Interviewer: How does a nanobody grip a mostly helical surface where charged side chains lie beside exposed aromatic and aliphatic ones? That is the problem posed by this site on the DUF732 domain-containing protein from Mycobacterium sp. 1465703.0.

The target is: MEYVYDVMVRRHYNFANPDEAVKYGYGICDNLRGNASYAQIMGDVKRDVMPNDEFAANYLVSYAVNLLCPAQIWQLRNSAAGYQPPAQ

The starting nanobody is: EVQLVESGGGLVQPGGSLRLSCVGSGRLSDHATFGWYRQAPGQEPEFLARINHYGSTTYADSVKGRFTISRDLAKSTVYLQMDYLKPEDTAVYYCNAFDEDPFLFAWGQGTQVTVSS

Co-folded model of the target and the binder:
Amino acid sequence: MEYVYDVMVRRHYNFANPDEAVKYGYGICDNLRGNASYAQIMGDVKRDVMPNDEFAANYLVSYAVNLLCPAQIWQLRNSAAGYQPPAQ
Amino acid sequence: EVQLVESGGGLVQPGGSLRLSCVGSGRLSDHATFGWYRQAPGQEPEFLARINHYGSTTYADSVKGRFTISRDLAKSTVYLQMDYLKPEDTAVYYCNAFDEDPFLFAWGQGTQVTVSS
Repeated sequence: MEYVYDVMVRRHYNFANPDEAVKYGYGICDNLRGNASYAQIMGDVKRDVMPNDEFAANYLVSYAVNLLCPAQIWQLRNSAAGYQPPAQ
Repeated sequence: EVQLVESGGGLVQPGGSLRLSCVGSGRLSDHATFGWYRQAPGQEPEFLARINHYGSTTYADSVKGRFTISRDLAKSTVYLQMDYLKPEDTAVYYCNAFDEDPFLFAWGQGTQVTVSS
């Protein structure tokens, strides 16, 4: 599975095993279907996993959605766009 | 910031072919993964194809055998060759890119493909 390679081999998060990494990734997908925003998911990831810098959190979120739930990509994209500019 | 621009959409008759292009402005890492997606009115977005930095490709079952993704790293361009087009392929087509760099989450604005007599 490409996701496991990208998350467990190319990066080293503190998941106990590949199955936990997959479960967590699908958990991101479920939250996105429940209308969690990119900012909320990034906050959750930074609390739940290590390393938890912005780079590591974004990598996990981006690869989970693009590889495990590509149908939710618009929900992620739209909430990420709203995250960047301050409201006027 | 990286921006992606799709082109090559248009009107085509059933059974026809189109080649979409997605050109990156700004510099994408050579580790980027590129994808093609589409959305028809009233439908959820659909994943079509993905090509990773090794050149390995993945296709949705709905388009496997009809669509081909390829990339030209030197031109920062990704292509989608679409053959044997059907009216059900009518949609706005989008490309994206994601890679190891933080906050790189690039999308195009879309190109319309219409398959109709």

Designer: All structures and outcomes here are computed predictions, so real binding may differ. Numbering is sequential along each chain, not an antibody scheme. Every mutation is in the binder, and each variant is compared with the baseline, the best design so far.

Interviewer: Take H to D at position 31, H to S at 53 and F to A at 98. H31 grazes target R10, H53 rests against it, and F98 lies on target Y63 and N66. Is this variant worth pursuing?

Designer: No, it is predicted to bind far worse, with no reliable placement on the target. Removing three rings may strip away too much contact surface, though no single mutation can be blamed.

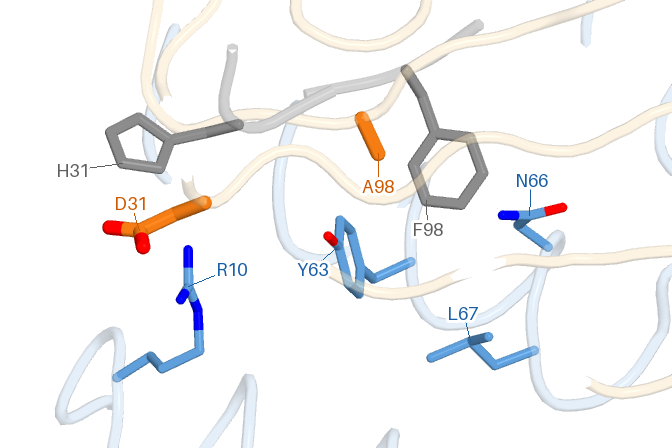
F to A at 98 and H to D at 31, with old side chains gray, new ones orange, and target R10, Y63, N66 and L67 blue. Dashes in these pictures mark polar contacts in a single prediction; the description keeps to bonds found in a majority of the models.

Interviewer: In the CDR3 loop, N96 hydrogen-bonds to target N66, P102 touches target F55, and F103 has no steady partner. What follows from N to G at position 96, P to K at 102 and F to H at 103?

Designer: Predicted binding becomes much weaker, and the pose is uncertain. Adding glycine while removing proline could loosen the loop.

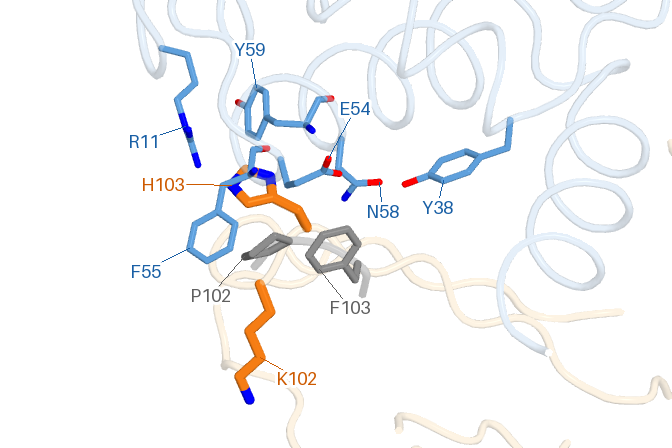
F to H at 103 and P to K at 102, overlaid on the baseline pose near target E54, F55 and N58.

Interviewer: Consider F to H at position 98, L to W at 104 and F to L at 105. F98 meets target Y63 and N66, L104 lacks a steady contact, and F105 covers target I73, L76 and R77. Plainly, does this help or harm?

Designer: It harms predicted binding severely, leaving no dependable arrangement. Replacing both phenylalanines may weaken two packing sites at once.

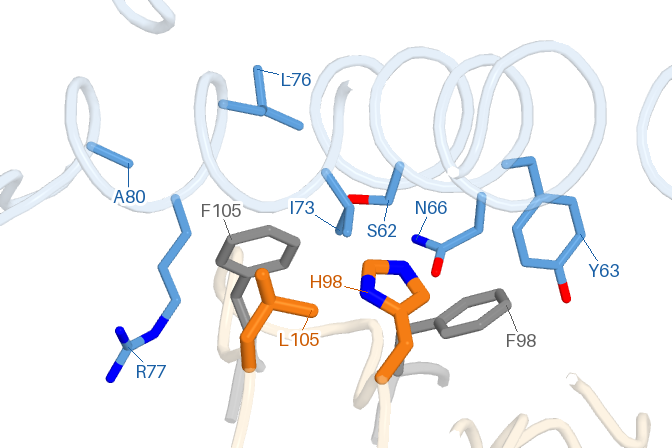
F to L at 105 and F to H at 98, beside target Y63, N66, I73 and L76.

Interviewer: Now T to I at position 33, Y to R at 54 and F to L at 98. T33 brushes target Y63, Y54 hydrogen-bonds to target Y5, and F98 sits on target Y63 and N66. Does this bind more tightly than the baseline?

Designer: Yes, it is predicted to, and it becomes the baseline. I33 packs against target E2, R54 forms a salt bridge with that glutamate, and L98 contacts target S62, Y63, N66 and L67. Binder R50 loses its own bridge to E2, and binder Y37 its hydrogen bond to target N66. Leucine may fit this helix better than a flat ring, but the mutations share the credit.

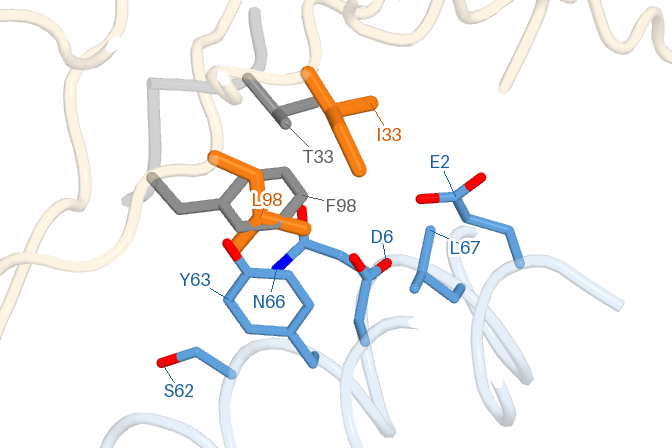
F to L at 98 and T to I at 33, with target E2, S62, Y63, N66 and L67.

Interviewer: Binder R50 leans on target L67, and F103 now reaches target P85. Is R to H at position 50 with F to L at 103 bad news?

Designer: Yes, predicted binding suffers. H50 still meets target L67, but L103 finds no lasting partner. The shorter side chains may cover less surface.

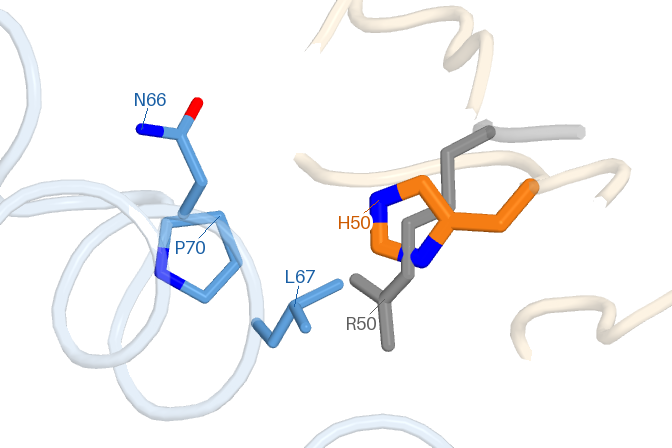
R to H at 50, near target N66, L67 and P70.

Interviewer: Binder N96 hydrogen-bonds to target N66, while E100 touches target Y59 and forms salt bridges with target R10 and R11. Is N to R at position 96 with E to G at 100 worth pursuing?

Designer: No, expected binding is far worse, and no convincing complex emerges. Removing an acid and adding a base probably suits those target arginines poorly.

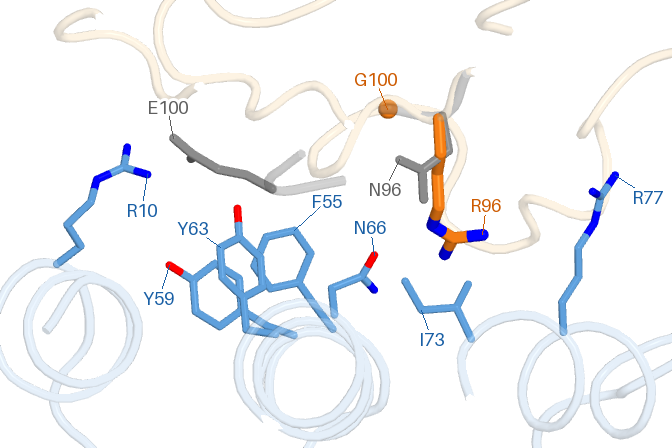
E to G at 100 and N to R at 96, overlaid on the baseline pose near target R10, Y59 and N66.

Interviewer: Binder D101 skims target F55 and N58, and P102 rests on that same F55. What is the consequence of D to N at position 101 with P to I at 102?

Designer: Predicted binding becomes stronger, and both mutations join the baseline. The backbones of binder I102 and L104 hydrogen-bond to target N58, L104 reaches target Y38, and binder H53 meets target Y5. Replacing proline frees the backbone and supplies an amide hydrogen, which may let the loop settle, although losing the neighboring charge could also matter.

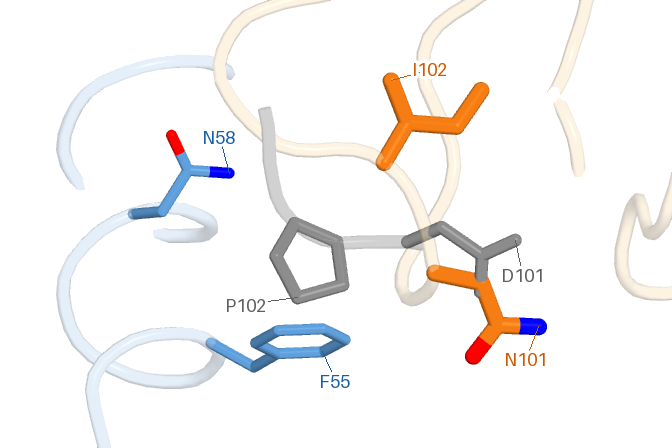
P to I at 102 and D to N at 101, beside target F55 and N58.

Interviewer: Take R to A at position 50, L to F at 98 and I to T at 102. R50 touches target L67, L98 touches target Y63, N66 and L67, and I102 has its backbone bond to target N58. Help or harm?

Designer: Great harm to modelled binding, with no trustworthy pose. The starting design accommodates F98, so I suspect the other mutations or the combination contribute.

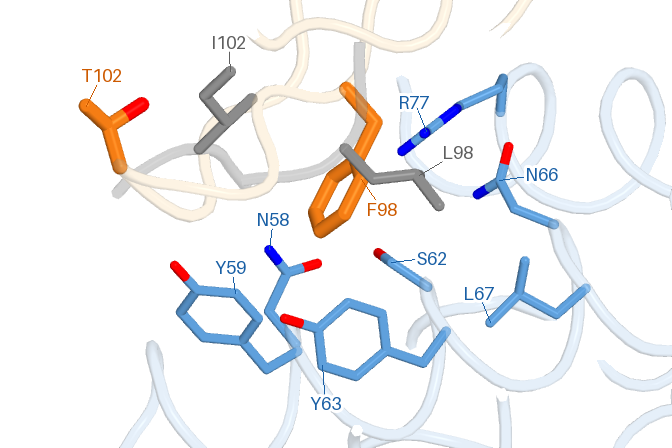
L to F at 98 and I to T at 102, with target N58, Y63, N66 and L67.

Interviewer: Binder R50 contacts target L67, while E100 pairs with target R10 and lies against target Y59. Does R to L at position 50 with E to L at 100 tighten binding?

Designer: No, predicted binding is much weaker, and the binder has no clear placement. Leucine cannot replace glutamate's salt bridge, a plausible cost shared with the earlier glycine variant.

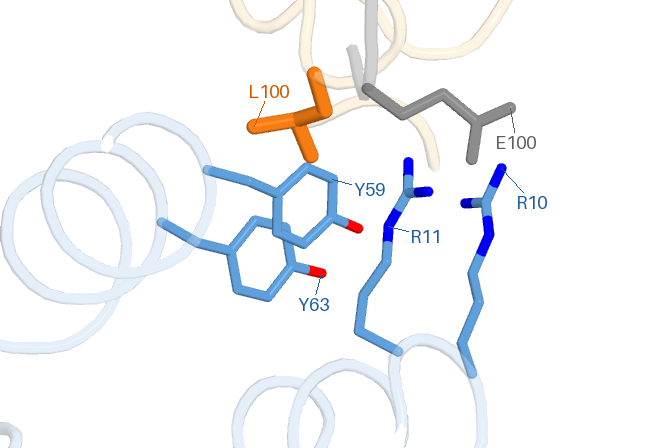
E to L at 100, near target R10, R11, Y59 and Y63.

Interviewer: Binder N52 hydrogen-bonds to target E2, and F103 spreads over target N58, Y83, P85 and P86. Honestly, is N to K at position 52 with F to Q at 103 bad news?

Designer: Yes, computed binding drops. K52 touches target E2 without a salt bridge, so opposite charges alone do not guarantee pairing. Of the ring's partners, Q103 keeps only N58, adding a backbone hydrogen bond there that probably cannot repay the lost packing.

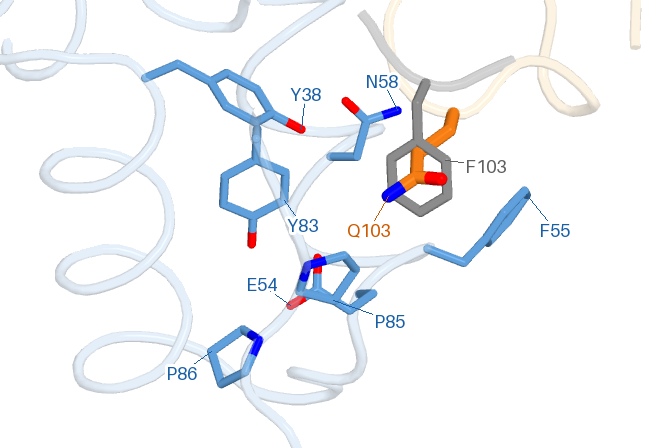
F to Q at 103, with target N58, Y83, P85 and P86.

Interviewer: Next, F to Y at position 103 and F to L at 105. F103 has those same partners, and F105 contacts target N66 and I73. Is this worth pursuing?

Designer: Not for binding, which is predicted to be about the same, so the baseline stays. Y103 hydrogen-bonds to target E54 and packs against target F55, N58 and P85, while L105 meets target S62 and I73. Losses elsewhere, including binder L104's backbone bond to target S62, may offset the gains.

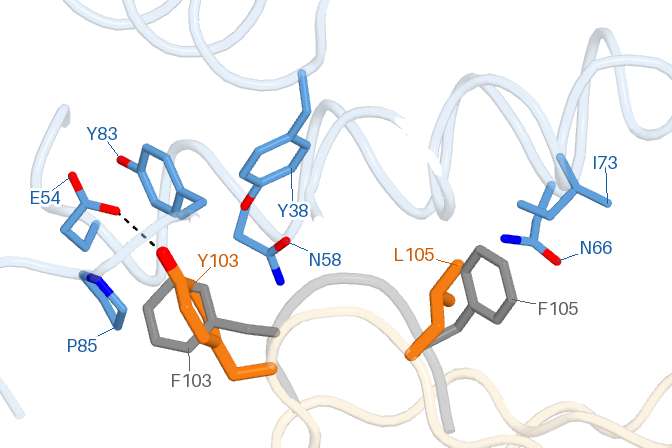
F to Y at 103 and F to L at 105, near target E54, N58, N66 and I73.

Interviewer: Binder H53 rests on target Y5, N101 grazes target F55, and F105 meets target N66 and I73. What comes of H to F at position 53, N to D at 101 and F to L at 105?

Designer: Expected binding becomes much weaker. F53 keeps target Y5, but D101 only brushes target Y59, and L105 target S62. Binder L104 loses target Y38 and its backbone bonds to target N58 and S62, suggesting that the loop is unseated.

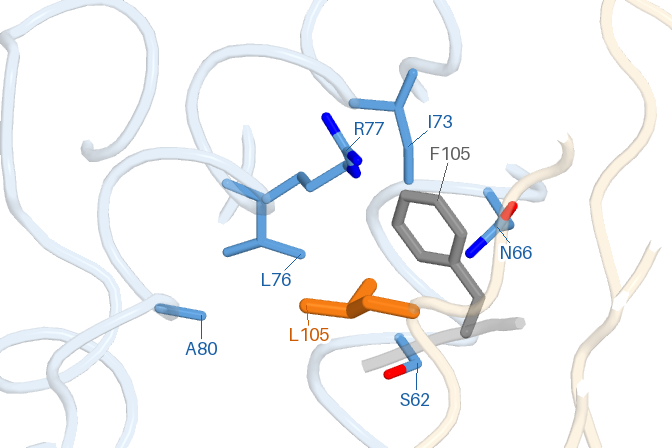
F to L at 105, with target S62, N66, I73 and L76.

Interviewer: With R50 on target L67 and F105 on target N66 and I73, does R to L at position 50 plus F to L at 105 help or harm?

Designer: It harms predicted binding. L50 hardly reaches target L67, L105 has no stable contact, and binder L104 loses both backbone bonds again. Leucine at 105 also appears in a neutral variant, so any cost probably depends on the accompanying mutations.

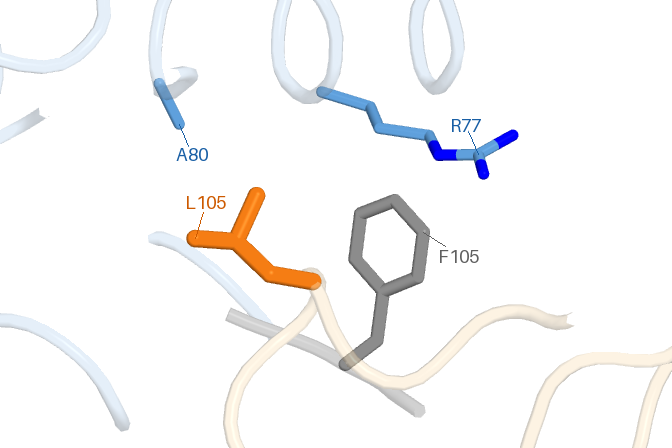
F to L at 105 near target R77 and A80, with the old binder overlaid on the new pose.

Interviewer: Consider F to M at position 34 and T to Y at 58, where neither old residue steadily touches the target. Does this variant bind more tightly?

Designer: Yes, modelled binding is tighter, making this the baseline. Neither new residue has a steady target contact, so direct interactions don't explain it. Binder H31 gains packing and a hydrogen bond with target Y5, and I33 reaches target L67, while L104 loses its bond to target N58 and F105 leaves target N66. The loops may be shifting indirectly.

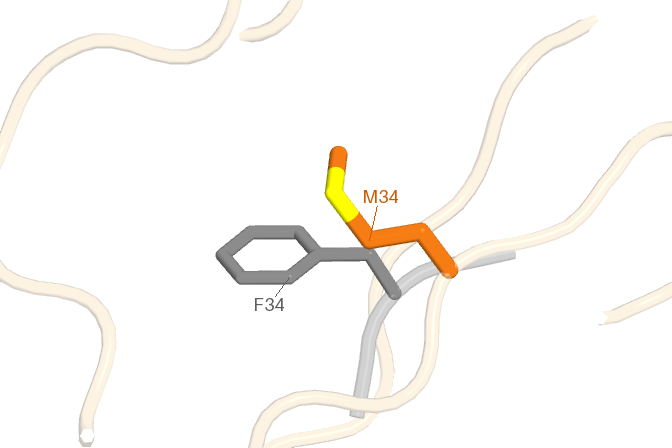
F to M at 34, with no target residue close enough to draw.

Interviewer: Binder L104 now packs against target Y38, L76 and R77, with a backbone bond to target N66, and F105 covers target I73, W74 and R77. Is L to N at position 104 with F to E at 105 bad news?

Designer: Yes, predicted binding suffers badly. N104 merely skims target Y38 and N58, and E105 target S62, N66 and I73. Burying polar groups costs them their water, which this largely hydrophobic patch probably cannot compensate for.

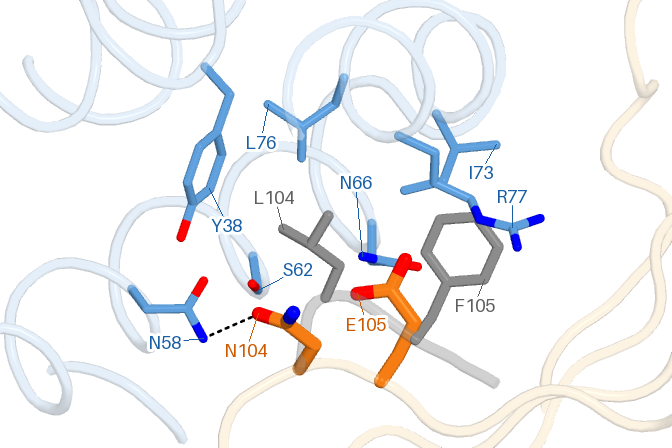
L to N at 104 and F to E at 105, beside target Y38, I73, L76 and R77.

Interviewer: Binder F103 touches target Y38, N58 and A80, and L104 has the contacts just described. Is F to K at position 103 with L to Y at 104 worth pursuing?

Designer: No, it is expected to bind far worse. K103 lies against target E54 and F55, Y104 against target Y38, Y83 and P85, and both backbones bond to target N58. The loop seems displaced from target L76 and R77, and binder H31 also loses target Y5.

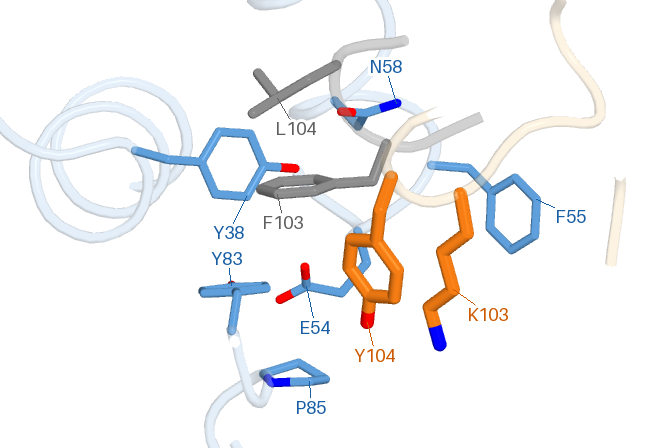
L to Y at 104 and F to K at 103 near target Y38, E54, F55 and Y83, with the old binder overlaid on the new pose.

Interviewer: Binder H31 hydrogen-bonds to target Y5 and packs against it and target R10, while N101 has no regular partner. What results from H to D at position 31 with N to D at 101?

Designer: Computed binding becomes much weaker, although D31 forms a salt bridge with target R10. The bond to target Y5 disappears, binder L104 loses target R77, and F105 loses target W74. Those losses may outweigh one new charge pair.

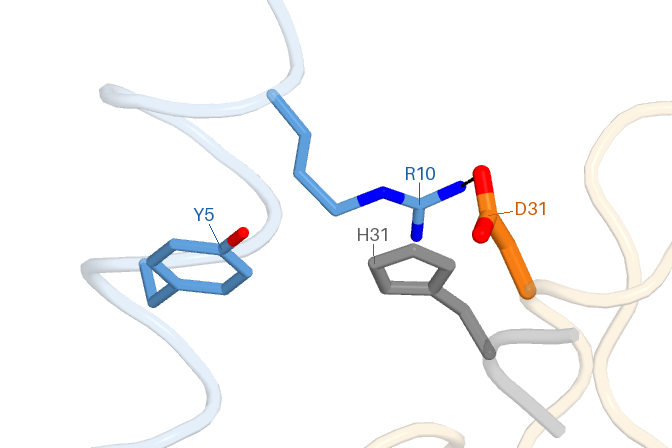
H to D at 31, with target Y5 and R10.

Interviewer: Binder H53 sits against target Y5, and I102 only grazes target N58. Does H to V at position 53 with I to H at 102 help or harm?

Designer: It harms predicted binding greatly. Neither new residue holds a target contact, and binder H31 loses target Y5 too. H53 may help organize that corner, though the mutation at 102 could equally contribute.

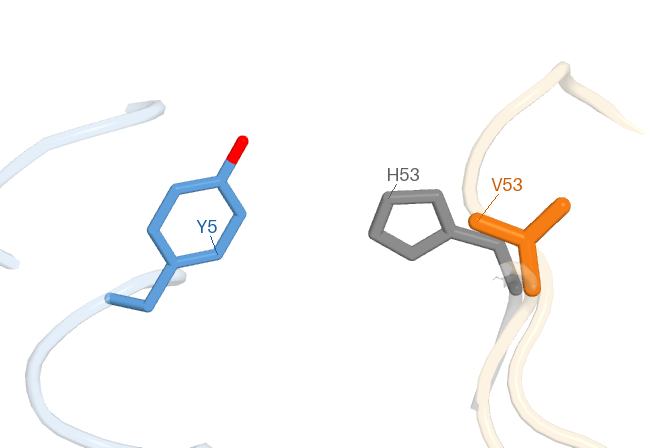
H to V at 53, beside target Y5.

Interviewer: Which design comes out best overall?

Designer: The one carrying I33, M34, R54, Y58, L98, N101 and I102. It is predicted to bind far better than the start, with a confidently modelled interface.

Its sequence is: EVQLVESGGGLVQPGGSLRLSCVGSGRLSDHAIMGWYRQAPGQEPEFLARINHRGSTYYADSVKGRFTISRDLAKSTVYLQMDYLKPEDTAVYYCNALDENIFLFAWGQGTQVTVSS

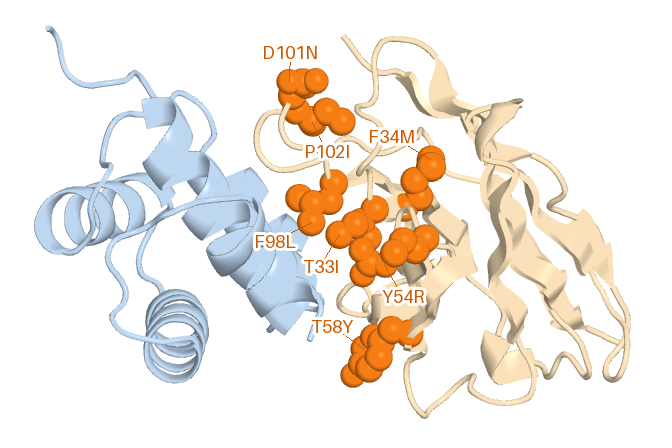
The final complex, with the target pale blue, the binder pale orange and side chains that differ from the start as orange spheres.

Interviewer: So what does this target want from a binder?

Designer: The predictions favor a hydrophobic core from CDR3: leucine at 98 against target S62, Y63, N66 and L67, an aromatic at 103 near target Y38 and N58, leucine at 104 on target Y38, L76 and R77, and phenylalanine at 105 over target I73 and W74. Binder framework residues Y37, P45, F47 and W107 extend that cover across target P70, I73, W74 and R77.

Around it, they favor well-placed polar groups: glutamate at 100 for target R10 and R11, histidines at 31 and 53 for target Y5, and asparagine at 52 for target E2. Binder I33 and the long R50 side chain cover target L67. The pairs M34 with Y58 and N101 with I102 seem to help indirectly.

They disfavor variants that remove the acid at 100, put aspartate at 31 or back at 101, shorten R50, or make 103 through 105 strongly polar. Since every variant combines mutations, each single-position preference remains an inference.